# Fitting an antibody Fv to a charged surface of a Bacteroidota acyltransferase

A surface that mixes acidic, basic and nonpolar side chains poses a difficult chemical problem: a binder must replace the water it strips from polar groups and cover the nonpolar ones, all without bringing like charges together. The site examined here, a patch of strands and loops on an acyltransferase from Bacteroidota, was of this kind. All structures and binding outcomes were computed predictions, and none was tested by experiment.

Target sequence: MGGVNIKCPKKTFIGEDVIFDTNYPEDIVIEEGVRLTVGVRIVTHFMNPKTGSYDRGQVHVGKGAYIGMGTMVVKPVTIGEGAIVGAGAIVTKDIPSNEVWAGNPARFIRKR

Starting Fv: VH: QVQLQESGPGLVQPSQSLSITCTVSGFSLSSYAVHWVRQSPGKGLEWLGVIFSSGYARYNAAFISRLSISKDNSKSQVFFKMNSLQTNDTAIYFCVRSDGGGFTLDYWGQGTLVTVSA VL: DVLMTQTPLSLPVSLGDQASISCRSSQTYDDDYGDDNFEWYLQKPGQSPKLLIYKASNRDSGVPDRFSGSGSGTDFTLKISRVEAADLGVYYCFQRFQNKYTFGGGTKLEIK

Predicted structure:
Amino acid sequence: MGGVNIKCPKKTFIGEDVIFDTNYPEDIVIEEGVRLTVGVRIVTHFMNPKTGSYDRGQVHVGKGAYIGMGTMVVKPVTIGEGAIVGAGAIVTKDIPSNEVWAGNPARFIRKR
Amino acid sequence: QVQLQESGPGLVQPSQSLSITCTVSGFSLSSYAVHWVRQSPGKGLEWLGVIFSSGYARYNAAFISRLSISKDNSKSQVFFKMNSLQTNDTAIYFCVRSDGGGFTLDYWGQGTLVTVSA
Amino acid sequence: DVLMTQTPLSLPVSLGDQASISCRSSQTYDDDYGDDNFEWYLQKPGQSPKLLIYKASNRDSGVPDRFSGSGSGTDFTLKISRVEAADLGVYYCFQRFQNKYTFGGGTKLEIK
Repeated sequence: MGGVNIKCPKKTFIGEDVIFDTNYPEDIVIEEGVRLTVGVRIVTHFMNPKTGSYDRGQVHVGKGAYIGMGTMVVKPVTIGEGAIVGAGAIVTKDIPSNEVWAGNPARFIRKR
Repeated sequence: QVQLQESGPGLVQPSQSLSITCTVSGFSLSSYAVHWVRQSPGKGLEWLGVIFSSGYARYNAAFISRLSISKDNSKSQVFFKMNSLQTNDTAIYFCVRSDGGGFTLDYWGQGTLVTVSA
Repeated sequence: DVLMTQTPLSLPVSLGDQASISCRSSQTYDDDYGDDNFEWYLQKPGQSPKLLIYKASNRDSGVPDRFSGSGSGTDFTLKISRVEAADLGVYYCFQRFQNKYTFGGGTKLEIK
């Protein structure tokens, strides 16, 4: 996973089968206290289906965010501090801090 | 009680560098992020970048080649540096607090006017 | 890049009038729920901007109920049911889109 910005590895949980995009690992920033549970996938290069070209963008996961198992992050987004993303979610837009989001595509459920 | 105060040079010549210090009180930079926003005549508000509570900085793509943001948590100071100023960089520069993840721009400094002229 | 277009640029009113300000984003998600990352700010004369509306329609704490926000996708509207002197200033729309933070060009609300 070389080049992924894991800010505090000792306080970060990375579950089994978590996959970070290897093309631009420097675009992935994982803050302290984050929990990436089993099978989470984070992508930082994205094909635009209208043009066929690839876009590149950052994924930033804020302090203490909890990313439920099997969630896929498929757009350049920021997931806010303390956010909770439900299992199997497809994240396509920014998730504000301390909010619970779920589904495909992920949508707001409630504030924590 | 939360306050942010910008301190900048006022007048800058073209091609020179701009340095602004944001001094904060009433909160910890280890828990909150600080954004930089400028307001220019006729253009309104422009978001320039953010330094997250962790010290990771992110920049508006239009400015990334000439802008750096850093901080010193122990001094409660955030540092803004922008190189290669031109006259269209004349603006009021604000530092702005958000939560540590960059959401909720809740407290704004008073802003500091920076004029770029020969 | 994201472009936020506000109309009108200037809105002269009499006190007690209804005012309506529009904002259009150049960006659309295929499954667009852009309202979760859309905000309105007011900058009163001589002051720094202040949040009024978040998530397109939710008033921030202390904001009077004569302010209402609506819209989704690319088109958003702020309405003031009865303008008071304290409401004068420049209104900015704002959107977070794929790690991009963009303000609109502003609408000046002023007494005619």

Residues are numbered sequentially along each chain, with binder residues marked VH or VL. In the starting model, VH Phe103 lay against target Thr78, Gly80, Asp94, Ile95 and Pro96, while VL Asp36 and Lys55 formed salt bridges with target Lys93 and Glu99, respectively. Each trial was compared with the baseline, the best design up to that point.

## 1. VH Ala57 to Thr

VH Ala57, in CDR-H2, had no stable target contact. Compared with the baseline, the binder carrying Thr showed a predicted gain in affinity, and the mutation was kept. Thr57 only grazed target Gln58, while VL Asn99 settled against target Gln58 and Pro76 and lost a hydrogen bond to Thr78. The benefit may therefore have been indirect.

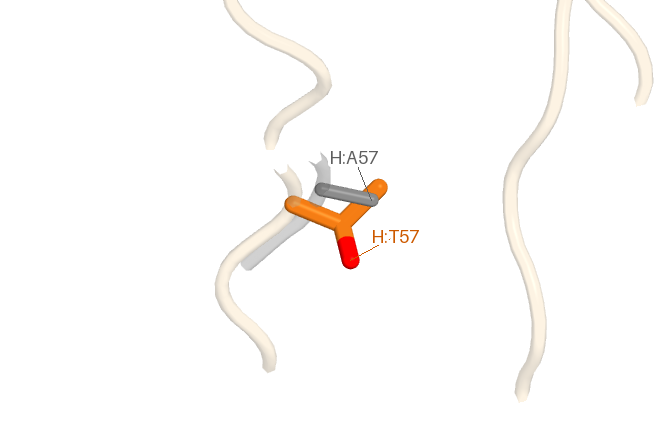
VH Ala57 to Thr, with the old side chain gray and the new one orange; target residues, blue in other close-ups, are too distant to appear. Throughout, dashed lines are the polar contacts of just the one model drawn; the text counts only contacts that most of the models share.

## 2. VH Ser30 to Thr and VH Ser54 to Tyr

VH Ser30, in CDR-H1, brushed target Lys63, and VH Ser54, in CDR-H2, hydrogen-bonded to target Glu31 and the Lys7 backbone. In the model, the pair appeared to leave the binder far worse at binding. No reliable pose emerged. Tyrosine may have been too bulky for the serine's polar niche, but the mutations were not separated.

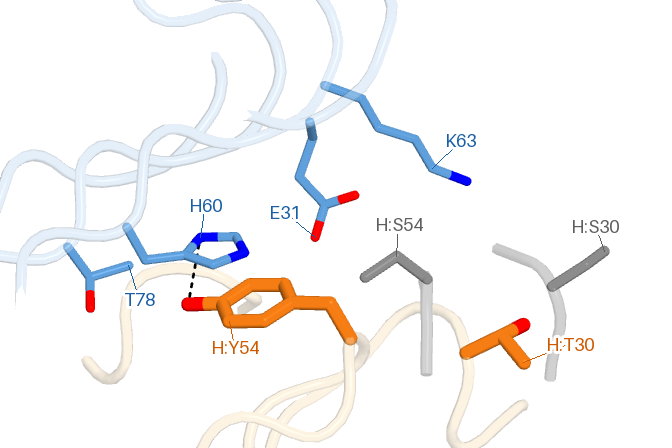
VH Ser30 to Thr and Ser54 to Tyr, with target Glu31, His60, Lys63 and Thr78.

## 3. VL Asn99 to Ile

VL Asn99, in CDR-L3, hydrogen-bonded to the backbone of target Gln58 and rested against Gln58 and Pro76. The sequence containing Ile was predicted to bind more loosely. Isoleucine made only glancing contact with target Thr78 and Asp94, suggesting that the lost amide had anchored this loop.

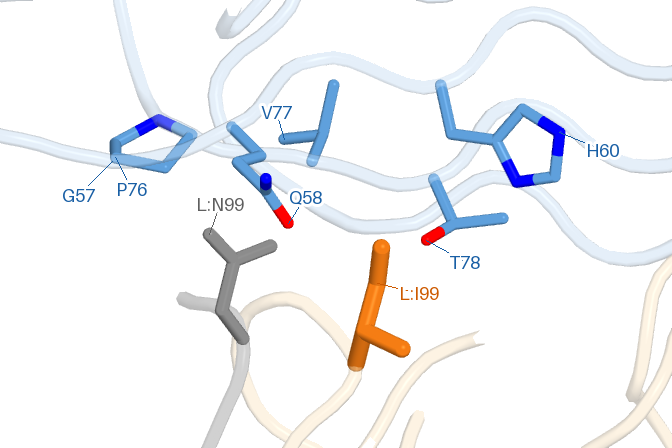
VL Asn99 to Ile, with target Gln58, Pro76, Val77 and Thr78.

## 4. VL Tyr29 to Arg

VL Tyr29, in CDR-L1, lightly touched target Lys75. Against the baseline, the Arg variant bound worse in the prediction. Arginine found no lasting partner, and VL Tyr33 lost its packing against target Arg107. Added positive charge was perhaps unwelcome near these basic residues.

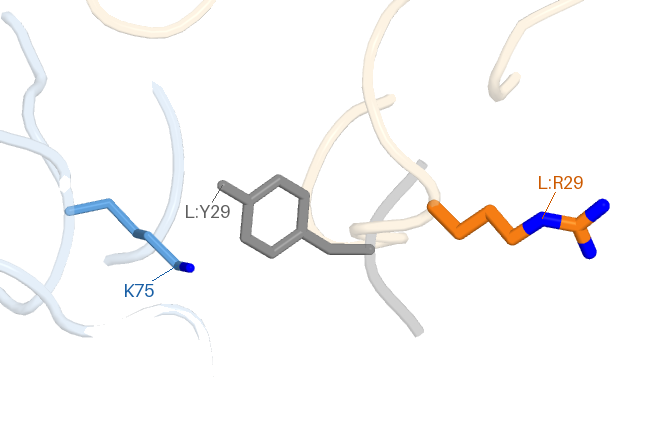
VL Tyr29 to Arg, with target Lys75.

## 5. VH Asp99 to Glu

VH Asp99, in CDR-H3, hydrogen-bonded to target Ser97. Introducing Glu sharply lowered the predicted affinity. Glutamate merely skimmed target Ser97 and Lys111, and VL Asn99 shifted its contacts from target Gln58 and Pro76 toward Val77 and Thr78. With charge conserved, the extra methylene probably disturbed the fit in this background.

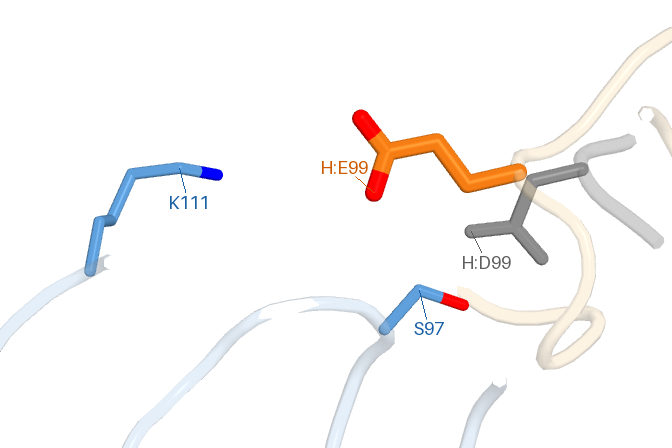
VH Asp99 to Glu, with target Ser97 and Lys111.

## 6. VH Tyr56 to Lys

VH Tyr56, in CDR-H2, lay across target Asn5, Lys7 and Val29. After the mutation to Lys, computed binding was reduced. The lysine packed only against target Lys7, placing two positive charges close together, and their repulsion was a likely cause.

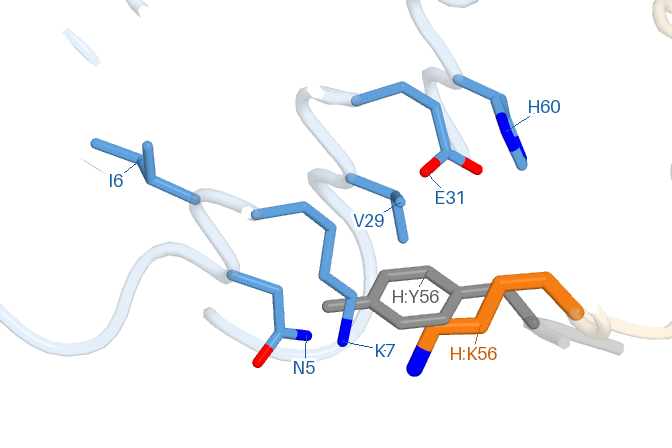
VH Tyr56 to Lys, with target Asn5, Lys7, Val29 and Glu31.

## 7. VH Tyr56 to Ala and VH Gly102 to Ala

VH Tyr56 still covered target Asn5, Lys7 and Val29, whereas VH Gly102, in CDR-H3, had no persistent contact. Relative to the baseline, the binder carrying both alanines showed a gain in predicted affinity, and both were carried forward. Ala56 just reached target Lys7, Val29 and Glu31, Ala102 made no stable contact, and VL Tyr33 lost its packing against target Arg107. These contacts did not explain the gain, and neither mutation could be credited alone.

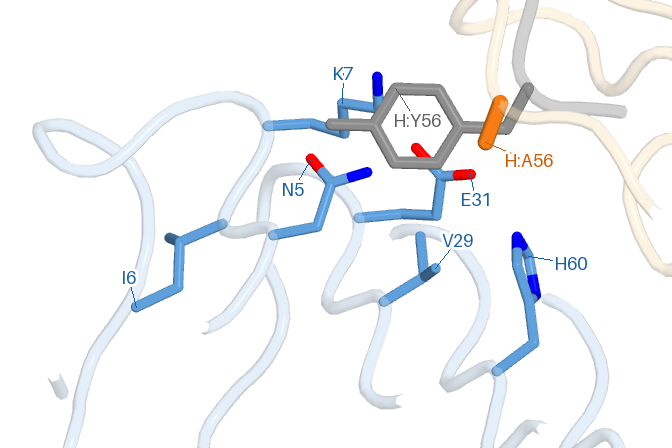
VH Tyr56 to Ala, with target Asn5, Lys7, Val29 and Glu31.

## 8. VH Asp99 to Glu

In the new baseline, VH Asp99 retained its hydrogen bond to target Ser97. Here Glu appeared to leave the modelled binder no better or worse at binding, and it was not adopted. It preserved that bond but approached the like charge of target Glu81, while VL Asn37 lost its bond to the target Asp94 backbone. The contrast with trial 5 suggested that the longer acid was tolerable when the Ser97 bond survived.

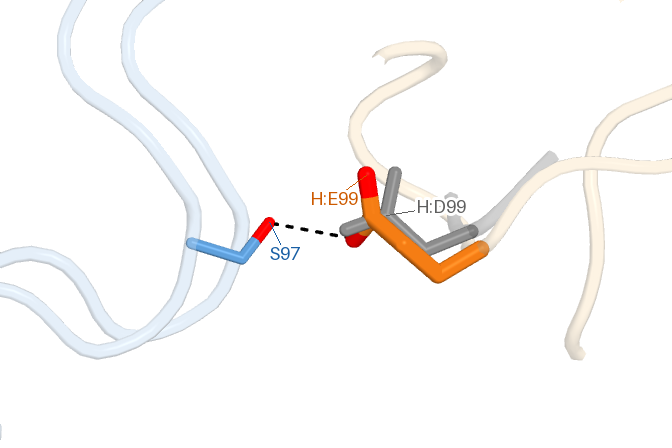
VH Asp99 to Glu, with target Ser97.

## 9. VH Phe52 to Asp and VL Gln98 to Trp

VH Phe52, in CDR-H2, leaned on target His60, and VL Gln98, in CDR-L3, on target Lys75 and Pro76. The sequence containing both mutations was predicted to bind far more loosely. It could not be placed with confidence. Loss of the phenyl ring, crowding by tryptophan, or both could have been responsible.

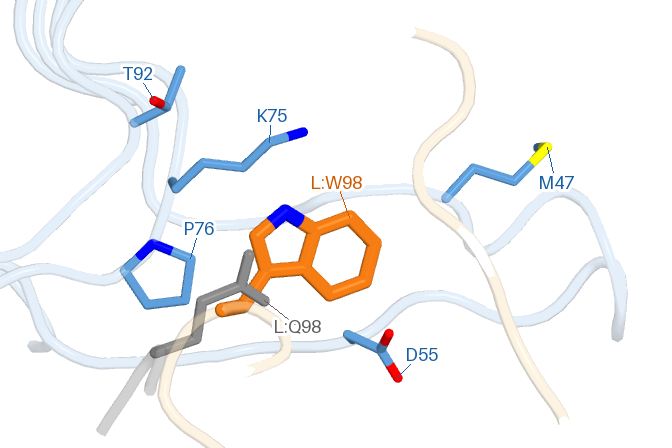
VL Gln98 to Trp, with target Lys75, Pro76 and Thr92.

## 10. VH Ser54 to Arg

VH Ser54 sat against target Lys7 and hydrogen-bonded to Glu31. Versus the baseline, the Arg variant was computed to bind far worse. No dependable pose was found. Although arginine could in principle pair with target Glu31, this result and trial 2 both suggested little room for a large side chain.

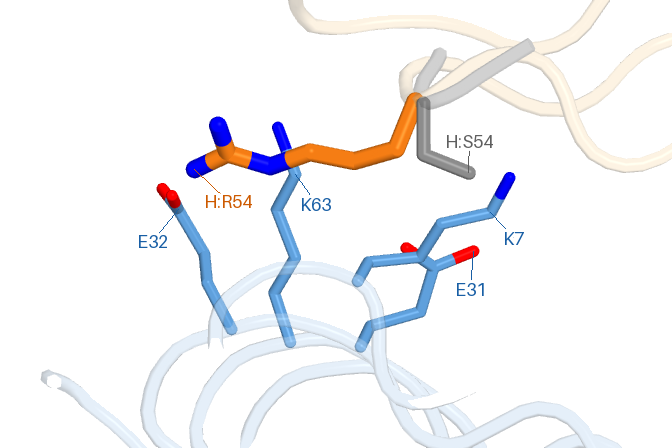
VH Ser54 to Arg, laid onto the baseline pose, with target Lys7, Glu31, Glu32 and Lys63.

## 11. VH Phe52 to Asn

VH Phe52, the partner of target His60, was now mutated alone. Introducing Asn greatly lowered the expected affinity. The binder's position was again uncertain. As with Asp in trial 9, a small polar group probably could not replace the broad aromatic contact with histidine.

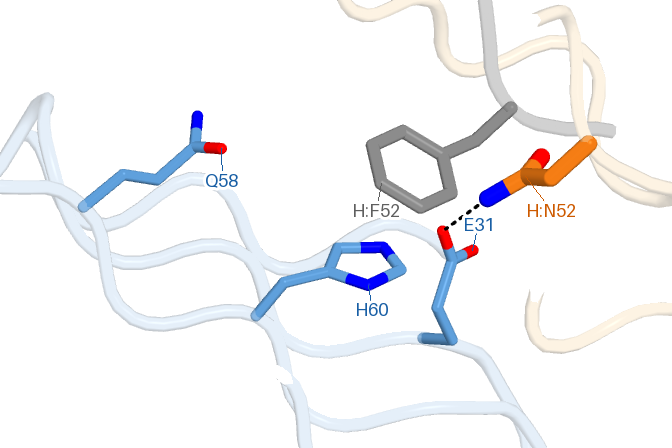
VH Phe52 to Asn, with target Glu31, Gln58 and His60.

## 12. VH Arg58 to Val

VH Arg58, in CDR-H2, lay along target Gln58 and hydrogen-bonded to it and to Thr78. Predicted binding after the mutation to Val was much reduced. Valine scarcely reached target Gln58, VH Phe103 lost contact with target Gly80, and VL Asn99 lost packing against target Gln58 and Pro76. New bonds from VL Arg96 to target Thr78 and Asp94 apparently could not compensate for a short side chain unable to hydrogen-bond.

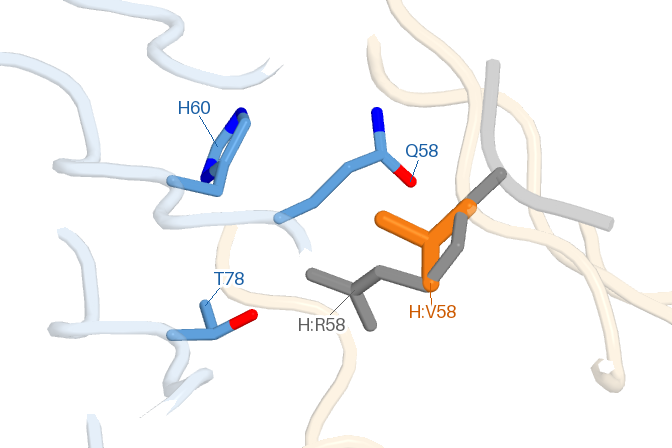
VH Arg58 to Val, with target Gln58, His60 and Thr78.

## 13. VH Gly101 to Leu

VH Gly101, in CDR-H3, made faint contact with target Thr78, Glu81 and Ser97. Compared with the baseline, the binder carrying Leu showed a large loss of predicted affinity. The model gave no trustworthy pose. Leucine may have crowded the surface or prevented a backbone turn available to glycine.

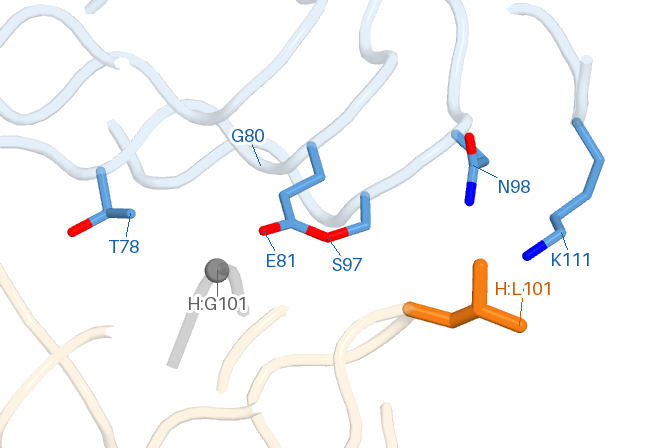
VH Gly101 to Leu, laid onto the baseline pose, with target Thr78, Gly80, Glu81 and Ser97.

## 14. VH Arg58 to Gln

VH Arg58 still bridged target Gln58 and Thr78. In the model, Gln appeared to leave the binder better at binding, and it was kept. Glutamine gave up Thr78 but preserved the packing and hydrogen bond with target Gln58. Salt bridges also formed from VL Asp36 to target Lys93 and from VL Arg96 to target Asp94. Taken with the valine result, this suggested that the position needed polar reach more than positive charge.

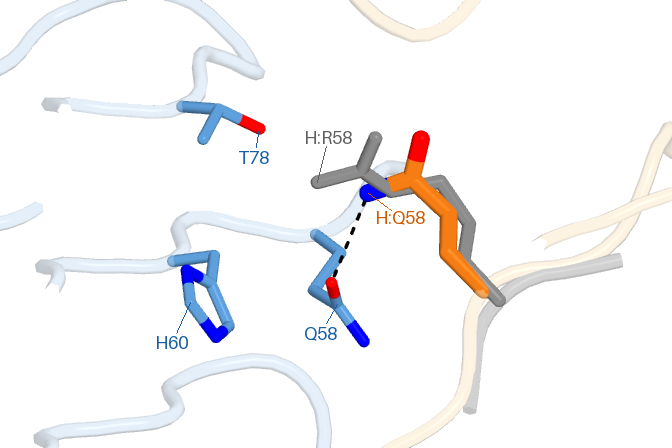
VH Arg58 to Gln, with target Gln58, His60 and Thr78.

## The resulting design and the preferences of the site

The best design came from trial 14 and combined four VH mutations: Tyr56 to Ala, Ala57 to Thr, Arg58 to Gln and Gly102 to Ala. It was predicted to bind far better than the starting Fv, with a confidently modelled interface.

Final Fv: VH: QVQLQESGPGLVQPSQSLSITCTVSGFSLSSYAVHWVRQSPGKGLEWLGVIFSSGATQYNAAFISRLSISKDNSKSQVFFKMNSLQTNDTAIYFCVRSDGGAFTLDYWGQGTLVTVSA VL: DVLMTQTPLSLPVSLGDQASISCRSSQTYDDDYGDDNFEWYLQKPGQSPKLLIYKASNRDSGVPDRFSGSGSGTDFTLKISRVEAADLGVYYCFQRFQNKYTFGGGTKLEIK

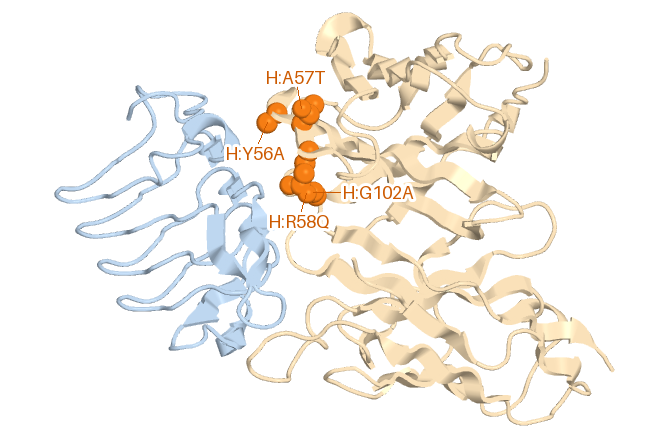
The final complex, with the target pale blue, the binder pale orange and the mutated side chains as orange spheres.

In CDR-H2, the predictions favored an aromatic ring at VH 52 against target His60, a small hydrogen-bonding residue at VH 54 beside target Glu31, and Thr57 and Gln58 directed at target Gln58. An amide at VL 99 engaged the backbone of that same target residue. In CDR-H3, they favored keeping Asp99 bonded to target Ser97 and leaving position 101 as glycine. The alanines at VH 56 and 102 were supported only as a pair.

VH Phe103 supplied broad nonpolar packing, while VL Asp36, Lys55 and Arg96 complemented target Lys93, Glu99 and Asp94, respectively, although none of these positions was varied. The predictions disfavored bulk at VH 54 and 101, small polar groups at VH 52, positive charge at VH 56 and VL 29, and branched aliphatic side chains in place of the hydrogen-bonding ones at VH 58 and VL 99.